Student: The target is a DUF1476 domain-containing protein from Hyphomicrobiales.

Target sequence: MSALKKRARALEDEFAYQQEFMFKAQARRNALLGLWAANTMHRPDGDAYARELAMADVGAPDGAFNRVRADLRSAGVDCPDEELRDRMVVMLKDVARDMRGY

Starting minibinder: MTKKEKKKKIKKLLKALKKAAEKKDAGPKALIKGIKKVLDFMPKPTYAEILLEAVRNNPTLDTAAFAIEFLMDIVDDSDEEEEEEEEEEEE

Modelled complex:
Amino acid sequence: MSALKKRARALEDEFAYQQEFMFKAQARRNALLGLWAANTMHRPDGDAYARELAMADVGAPDGAFNRVRADLRSAGVDCPDEELRDRMVVMLKDVARDMRGY
Amino acid sequence: MTKKEKKKKIKKLLKALKKAAEKKDAGPKALIKGIKKVLDFMPKPTYAEILLEAVRNNPTLDTAAFAIEFLMDIVDDSDEEEEEEEEEEEE
């Protein structure tokens, strides 16, 4: 009984850690996406744009993807949805890898 | 050099760069040079080119500071979250 309760608490702690880790990784991935997009669009405000995108998924799954897709389109940059998603996958993997023990 | 020693050196360089930027002791050119040095110590993250291109395109204190803070966040979290959240020496 005591051992079962300790195991349940350990699983809850691990779940909370995984959630926080993924939240940070996704925010940093979105900031990178913003910098990449700003570089591609030749924006002078890449740091500000990246900060806006870091939190763009809060309350809106795909918020960063949708924002970048629209902005690239408006700037006349041809970036298919699949290519944009592929870049985001690579960015997330690289950020997560380095967060773990780069 | 061990992985732990390399990380410690990277953290020290980033802290120095951050202080220099905050105190305006170094211009953007010097900060960008420091950012390149930090990236040379890292195991060549694929996002290094994104960061370097950003600072080359907009060589401002703000852009350099963003790159420095981005790298600090990654490095500070790489072993333990507590280190970042418990910087008690700040007083």

The structures and effects on binding are a prediction model's presumably reasonable guesses, and none is measured. What does T46S + D77A do to the binder?

Tutor: It ranks about the same, so the starting design remains the running best. S46 keeps threonine's hydrogen bond to target D94, with less packing. A77 gives up salt bridges to target K24 and R28 and rests against target M99. Binder E80 picks up K24 and binder D73 meets R28, which may compensate.

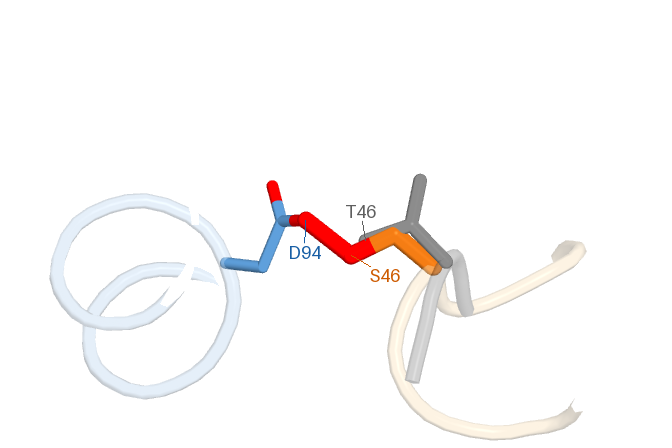
T46S beside target D94, with the old side chain gray, the new one orange and the target blue. The close-ups each come from a single predicted structure, whose polar contacts are dashed; the text counts only contacts that most of the models share.

Student: What about P45S + D73Q?

Tutor: This variant comes out ahead in the prediction and becomes the running best. In a binder loop, P45 only grazes target R97 and D98, while serine settles against target D94. In helix 4, the longer glutamine turns a faint contact with target R28 into packing and a hydrogen bond involving backbone. Either change could be responsible.

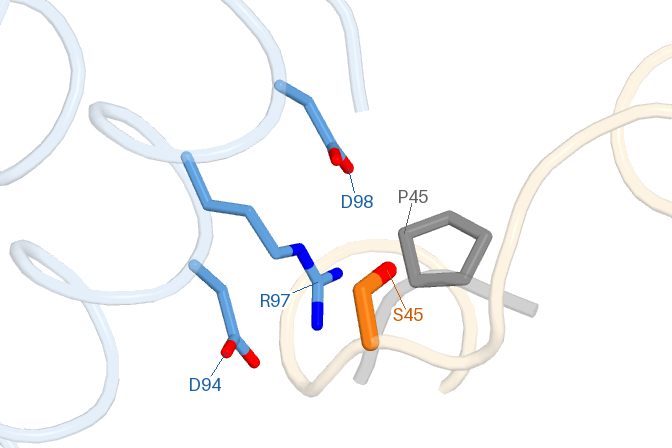
P45S with target D94, R97 and D98.

Student: And T46S + I50P?

Tutor: It is far less likely to bind, by the model. S46 still hydrogen-bonds to target D94, but P50 loses isoleucine's hold on the target's hydrophobic L32, L35 and W36. Proline also lacks the backbone NH that a helix needs, so it may distort helix 3. Since T46S appears in an earlier neutral variant, I50P is the likelier cause.

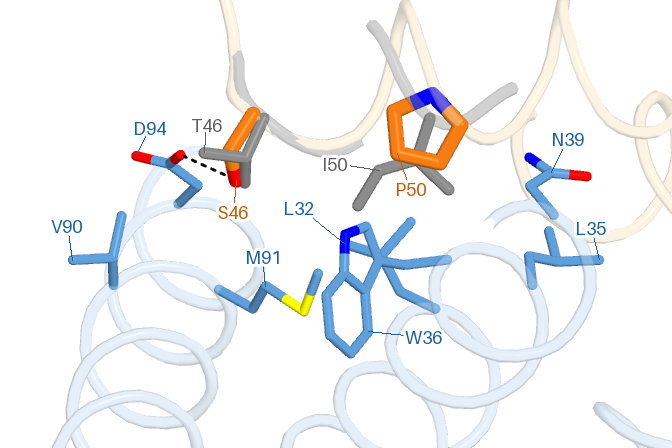
T46S and I50P with target residues including L32, L35, W36 and D94.

Student: How does L51T + N57S fare?

Tutor: It ranks worse. Binder position 51 only brushes target L35 either way, and S57 loses asparagine's slight contact with target N39. Binder A54 and K7 also leave target L35 and Y102. Perhaps these helix 3 residues support the binder's shape, since their own contacts explain little.

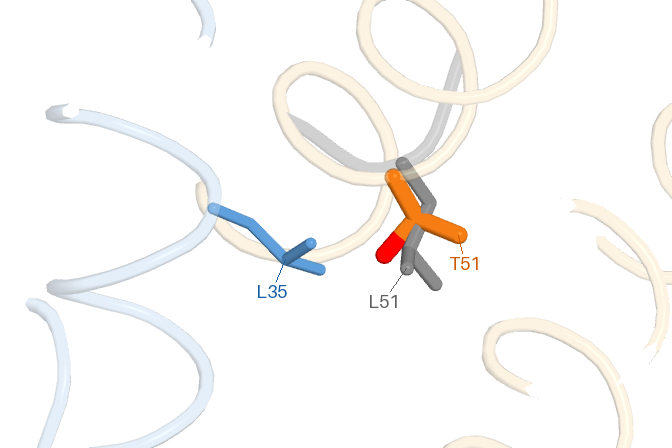
L51T near target L35.

Student: What happens with D77A + E85K?

Tutor: The pair is expected to help, and joins P45S + D73Q in the running best. A77 again trades its salt bridges for contact with target M99, and K85 just reaches target R100, where glutamate has no steady partner. Binder I10, V75 and S78 gain contact with target Y102, although Q73 loses its hydrogen bond. Both changes make a very acidic stretch less negative, which may matter, but neither is tested alone.

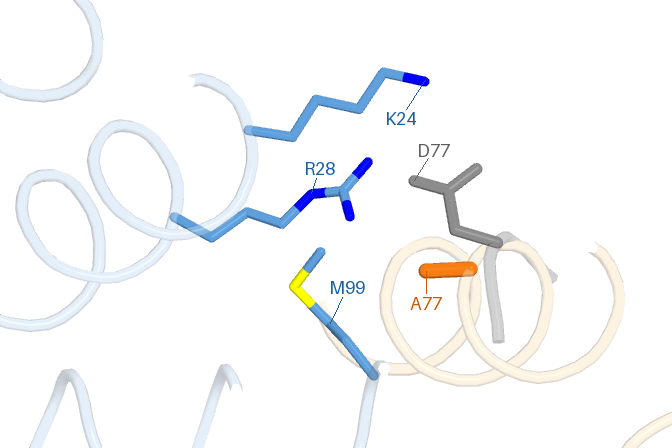
D77A with target K24, R28 and M99.

Student: What does T46S + I50P do on this new background?

Tutor: It comes out far behind in the prediction. S46 adds a hydrogen bond to the backbone of target V90, but P50 touches target M91 in place of L32, L35, W36 and N39. The added polar contact apparently cannot replace that hydrophobic fit.

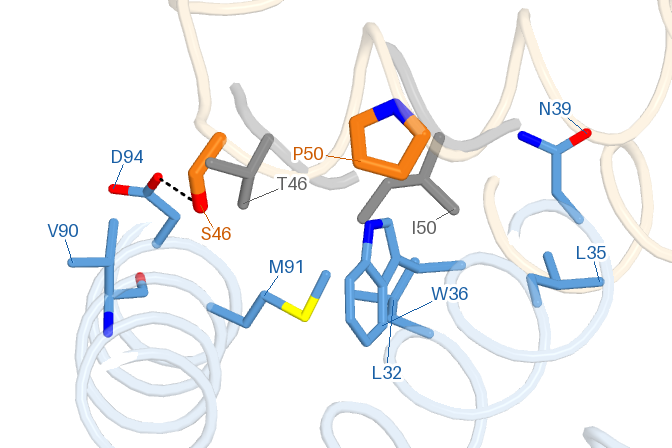
T46S and I50P with target residues including L32, L35, W36, V90 and M91.

Student: And F70L + S78R?

Tutor: The model makes this one less likely to bind. L70 keeps phenylalanine's contacts with target R28 and L32 and adds A31. R78 loses serine's backbone hydrogen bond with target M99 and its contact with Y102, only skimming the surface. That suggests arginine fits poorly, though the smaller side chain at 70 may also cost something.

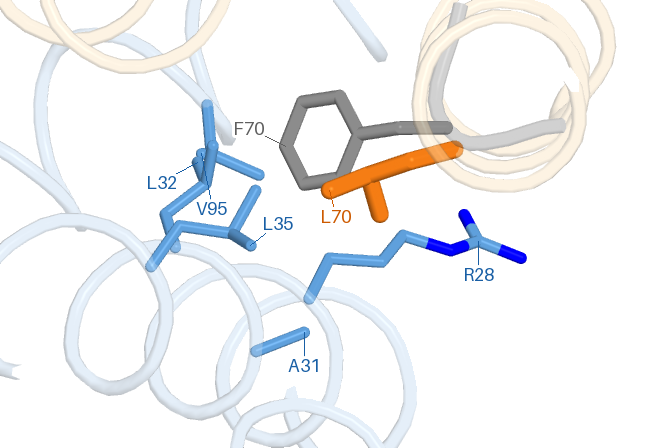
F70L with target R28, A31, L32, L35 and V95.

Student: What about T63L + S78R?

Tutor: That ranks worse too. L63 makes fuller contact with target D47, though a hydrophobic side chain offers a carboxylate little. R78 has no steady partner, and binder K7 and V75 lose target Y102. Both S78R variants also lose binder E81's hydrogen bond to target Y17, so a long, charged residue may unseat this part of helix 4.

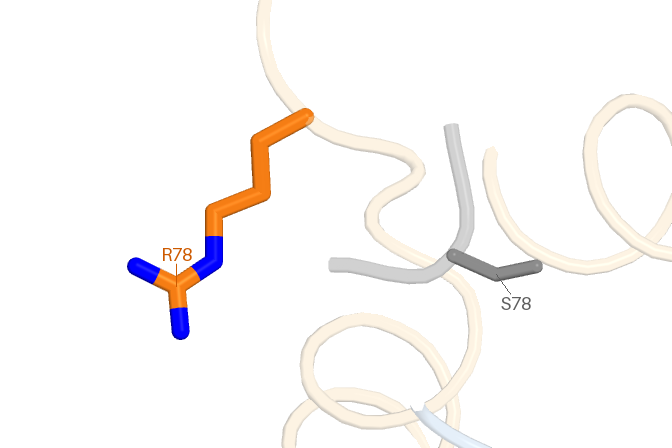
S78R, with the old binder laid onto the new pose and no target residue near enough to draw.

Student: How does E53R + A54L do?

Tutor: It falls far behind in the prediction, and the model cannot place the binder with confidence. In the running best, E53 lies against target N39 and A54 against target L35. Larger side chains may crowd helix 3 away, but there are no reliable new contacts to check.

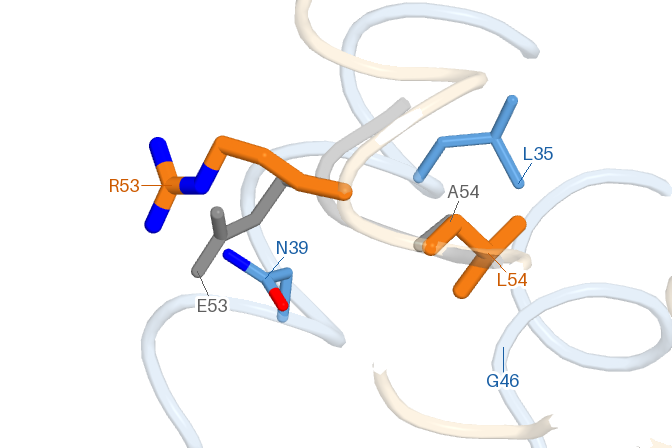
E53R and A54L with target L35, N39 and G46.

Student: And E53T + Q73E?

Tutor: The pair is expected to hurt. T53 still touches target N39, and E73 keeps its contact with target R28 while adding a salt bridge. The contacts don't explain the drop, though threonine is generally less favorable in helices than glutamate.

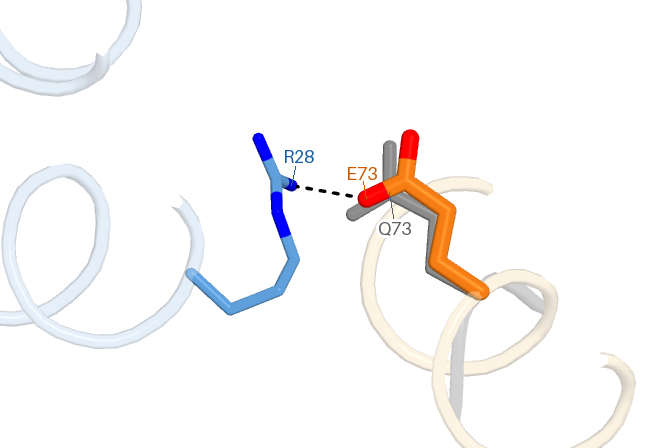
Q73E beside target R28.

Student: What does D62Y + E80Q do?

Tutor: It ranks far worse. Y62 removes a like-charge pairing with target D47 but hardly reaches it. Neutral Q80 loses the salt bridge to target K24, and binder Y47 slips off target D94. The lost bridge is a plausible cause, though D62 may also help stabilize the start of helix 4.

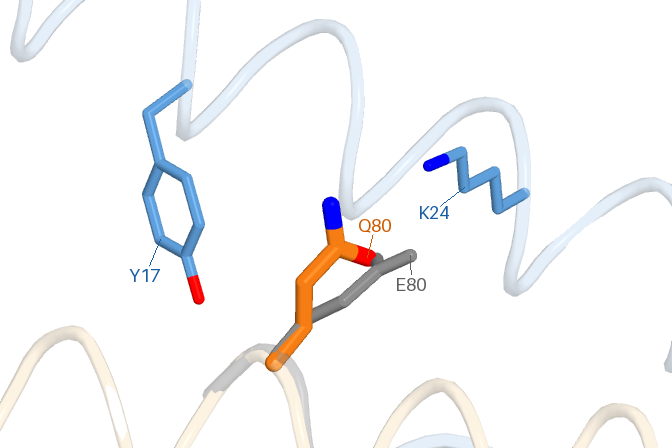
E80Q with target Y17 and K24.

Student: What about F66L + Q73H?

Tutor: The prediction is essentially unchanged, and the running best stays. L66 loses target A50 but still covers L35, D47 and R51, while H73 lies against target R28 as glutamine does. Leucine seems to supply enough hydrophobic surface here without a ring.

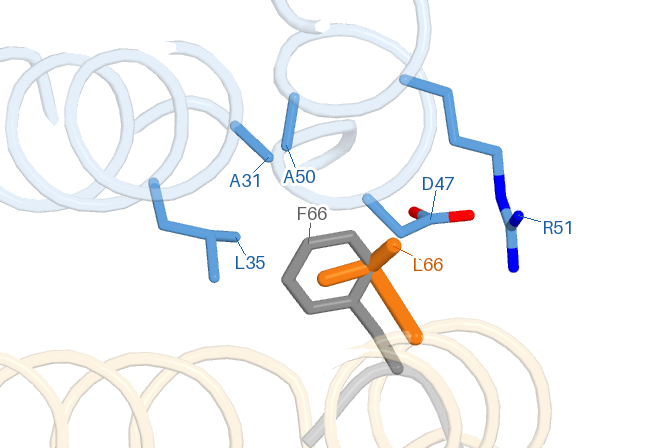
F66L with target A31, L35, D47, A50 and R51.

Student: And K7F + E81L?

Tutor: This variant is less likely to bind, by the model. F7, in helix 1, meets target Y102 as lysine does. L81 cannot make glutamate's hydrogen bond to target Y17 and also leaves R100, while binder E80 loses its bridge to target K24. This edge of the site seems to favor polar partners.

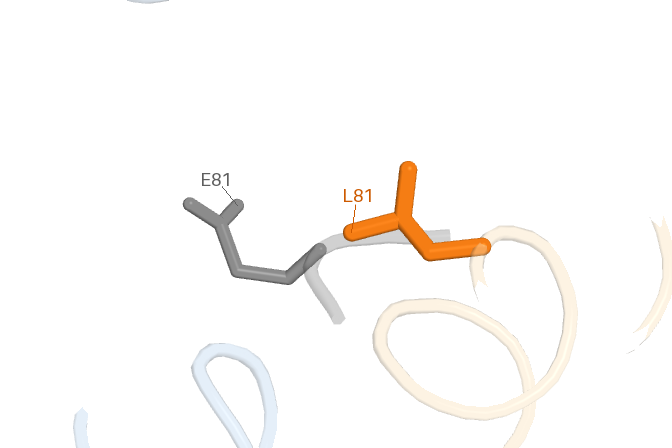
E81L, with the old binder laid onto the new pose and no target residue near enough to draw.

Student: How does Y47F + Q73N fare?

Tutor: It comes out far behind in the prediction. Without the hydroxyl, F47 loses the hydrogen bond to target D98, along with contacts to target D94 and V95. N73 still touches target R28. The visible losses point to position 47, although the shorter asparagine may share the cost.

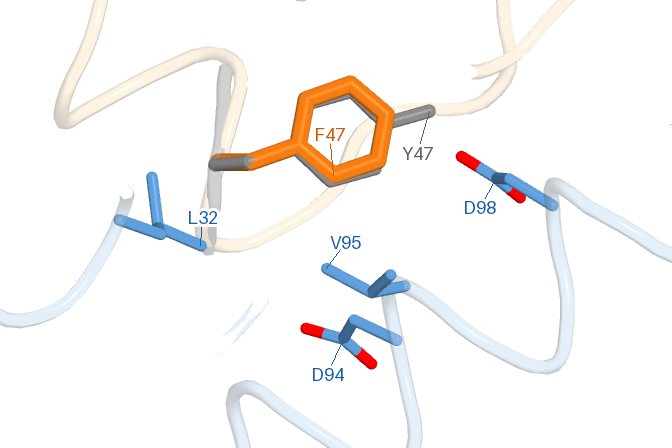
Y47F with target L32, D94, V95 and D98.

Student: And Y47T + E80M?

Tutor: It ranks worse. The short T47 reaches only target L32, and M80 swaps the salt bridge with target K24 for a glancing contact with Y17. Tyrosine seems suited to spanning this mixed hydrophobic and acidic patch. The contacts don't explain why this variant loses less ground than the one with F47.

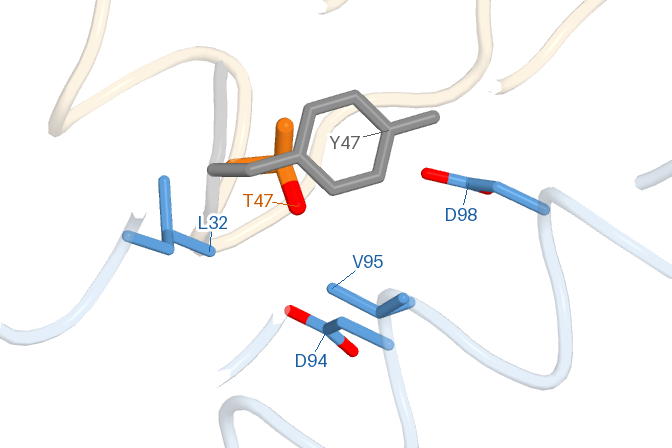
Y47T with target L32, D94, V95 and D98.

Student: What happens with K44M + V75L?

Tutor: These changes are expected to hurt. In the loop, M44 loses a backbone hydrogen bond to target R97. L75 stays against target Y102, whose other contacts rearrange: binder F41 and M42 arrive, and S78 trades packing for a hydrogen bond. The loop may sit less well, but the cause is unclear.

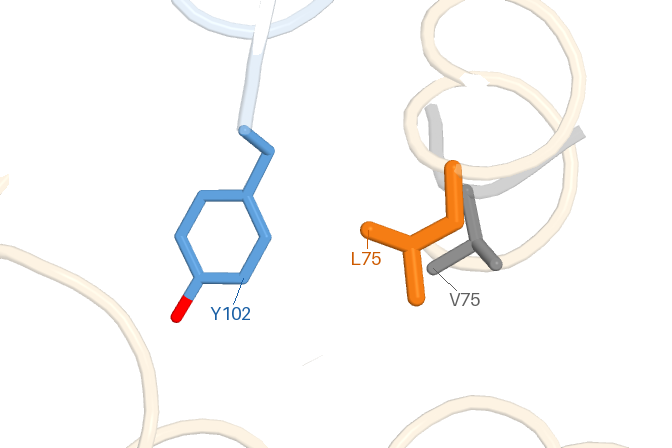
V75L beside target Y102.

Student: What about I50M + A77W?

Tutor: By the model, it is far less likely to bind. W77 spreads over target Y17, E20, F21, K24 and M99, with a hydrogen bond to Y17. However, binder S78 loses its backbone bond with M99, and M50 loses target L35 and N39. The bulky ring may displace helix 4, or methionine may fit less snugly than isoleucine.

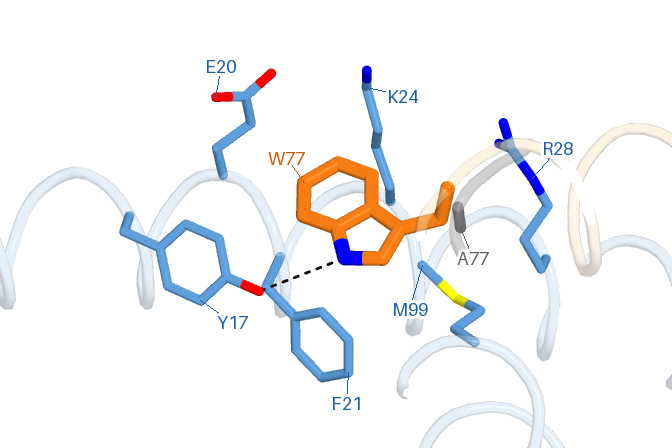
A77W with target Y17, E20, F21, K24, R28 and M99.

Student: Which design is best overall?

Tutor: The one carrying P45S + D73Q + D77A + E85K. It ranks far better than the start, and its predicted interface is confident.

Final sequence: MTKKEKKKKIKKLLKALKKAAEKKDAGPKALIKGIKKVLDFMPKSTYAEILLEAVRNNPTLDTAAFAIEFLMQIVDASDEEEEEKEEEEEE

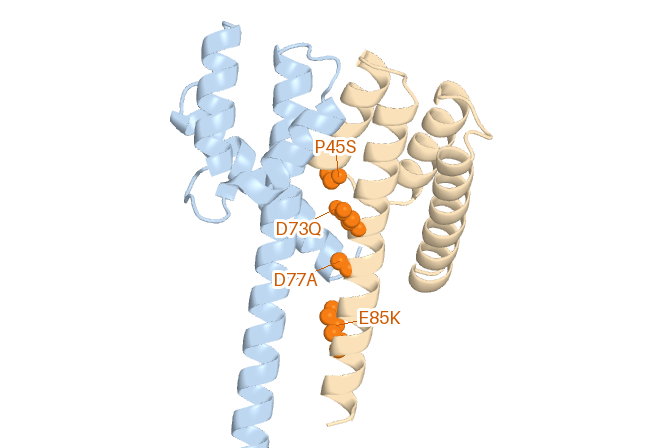
The final complex, with the target pale blue, the binder pale orange and the changed side chains as orange spheres.

Student: What does this target want from a binder?

Tutor: The predictions favor a hydrophobic center with well-placed polar contacts around it, though paired changes leave individual roles uncertain. In helix 3, they favor isoleucine at 50 against target L32, L35 and W36, and tyrosine at 47 to hydrogen-bond with target D98. Serine at 45 and a hydroxyl side chain at 46 meet target D94.

In helix 4, binder positions 66 and 70 supply hydrophobic cover, with leucine tolerated at 66, and glutamine or histidine at 73 suits target R28. Small residues at 77 and 78 let the helix approach target M99 and Y102, while glutamates at 80 and 81 pair with target K24 and Y17.

The predictions argue against proline in helix 3, bulky replacements around binder positions 54, 77 and 78, and removing the polar groups at 47, 80 and 81. An extra contact or salt bridge does not by itself bring a better prediction.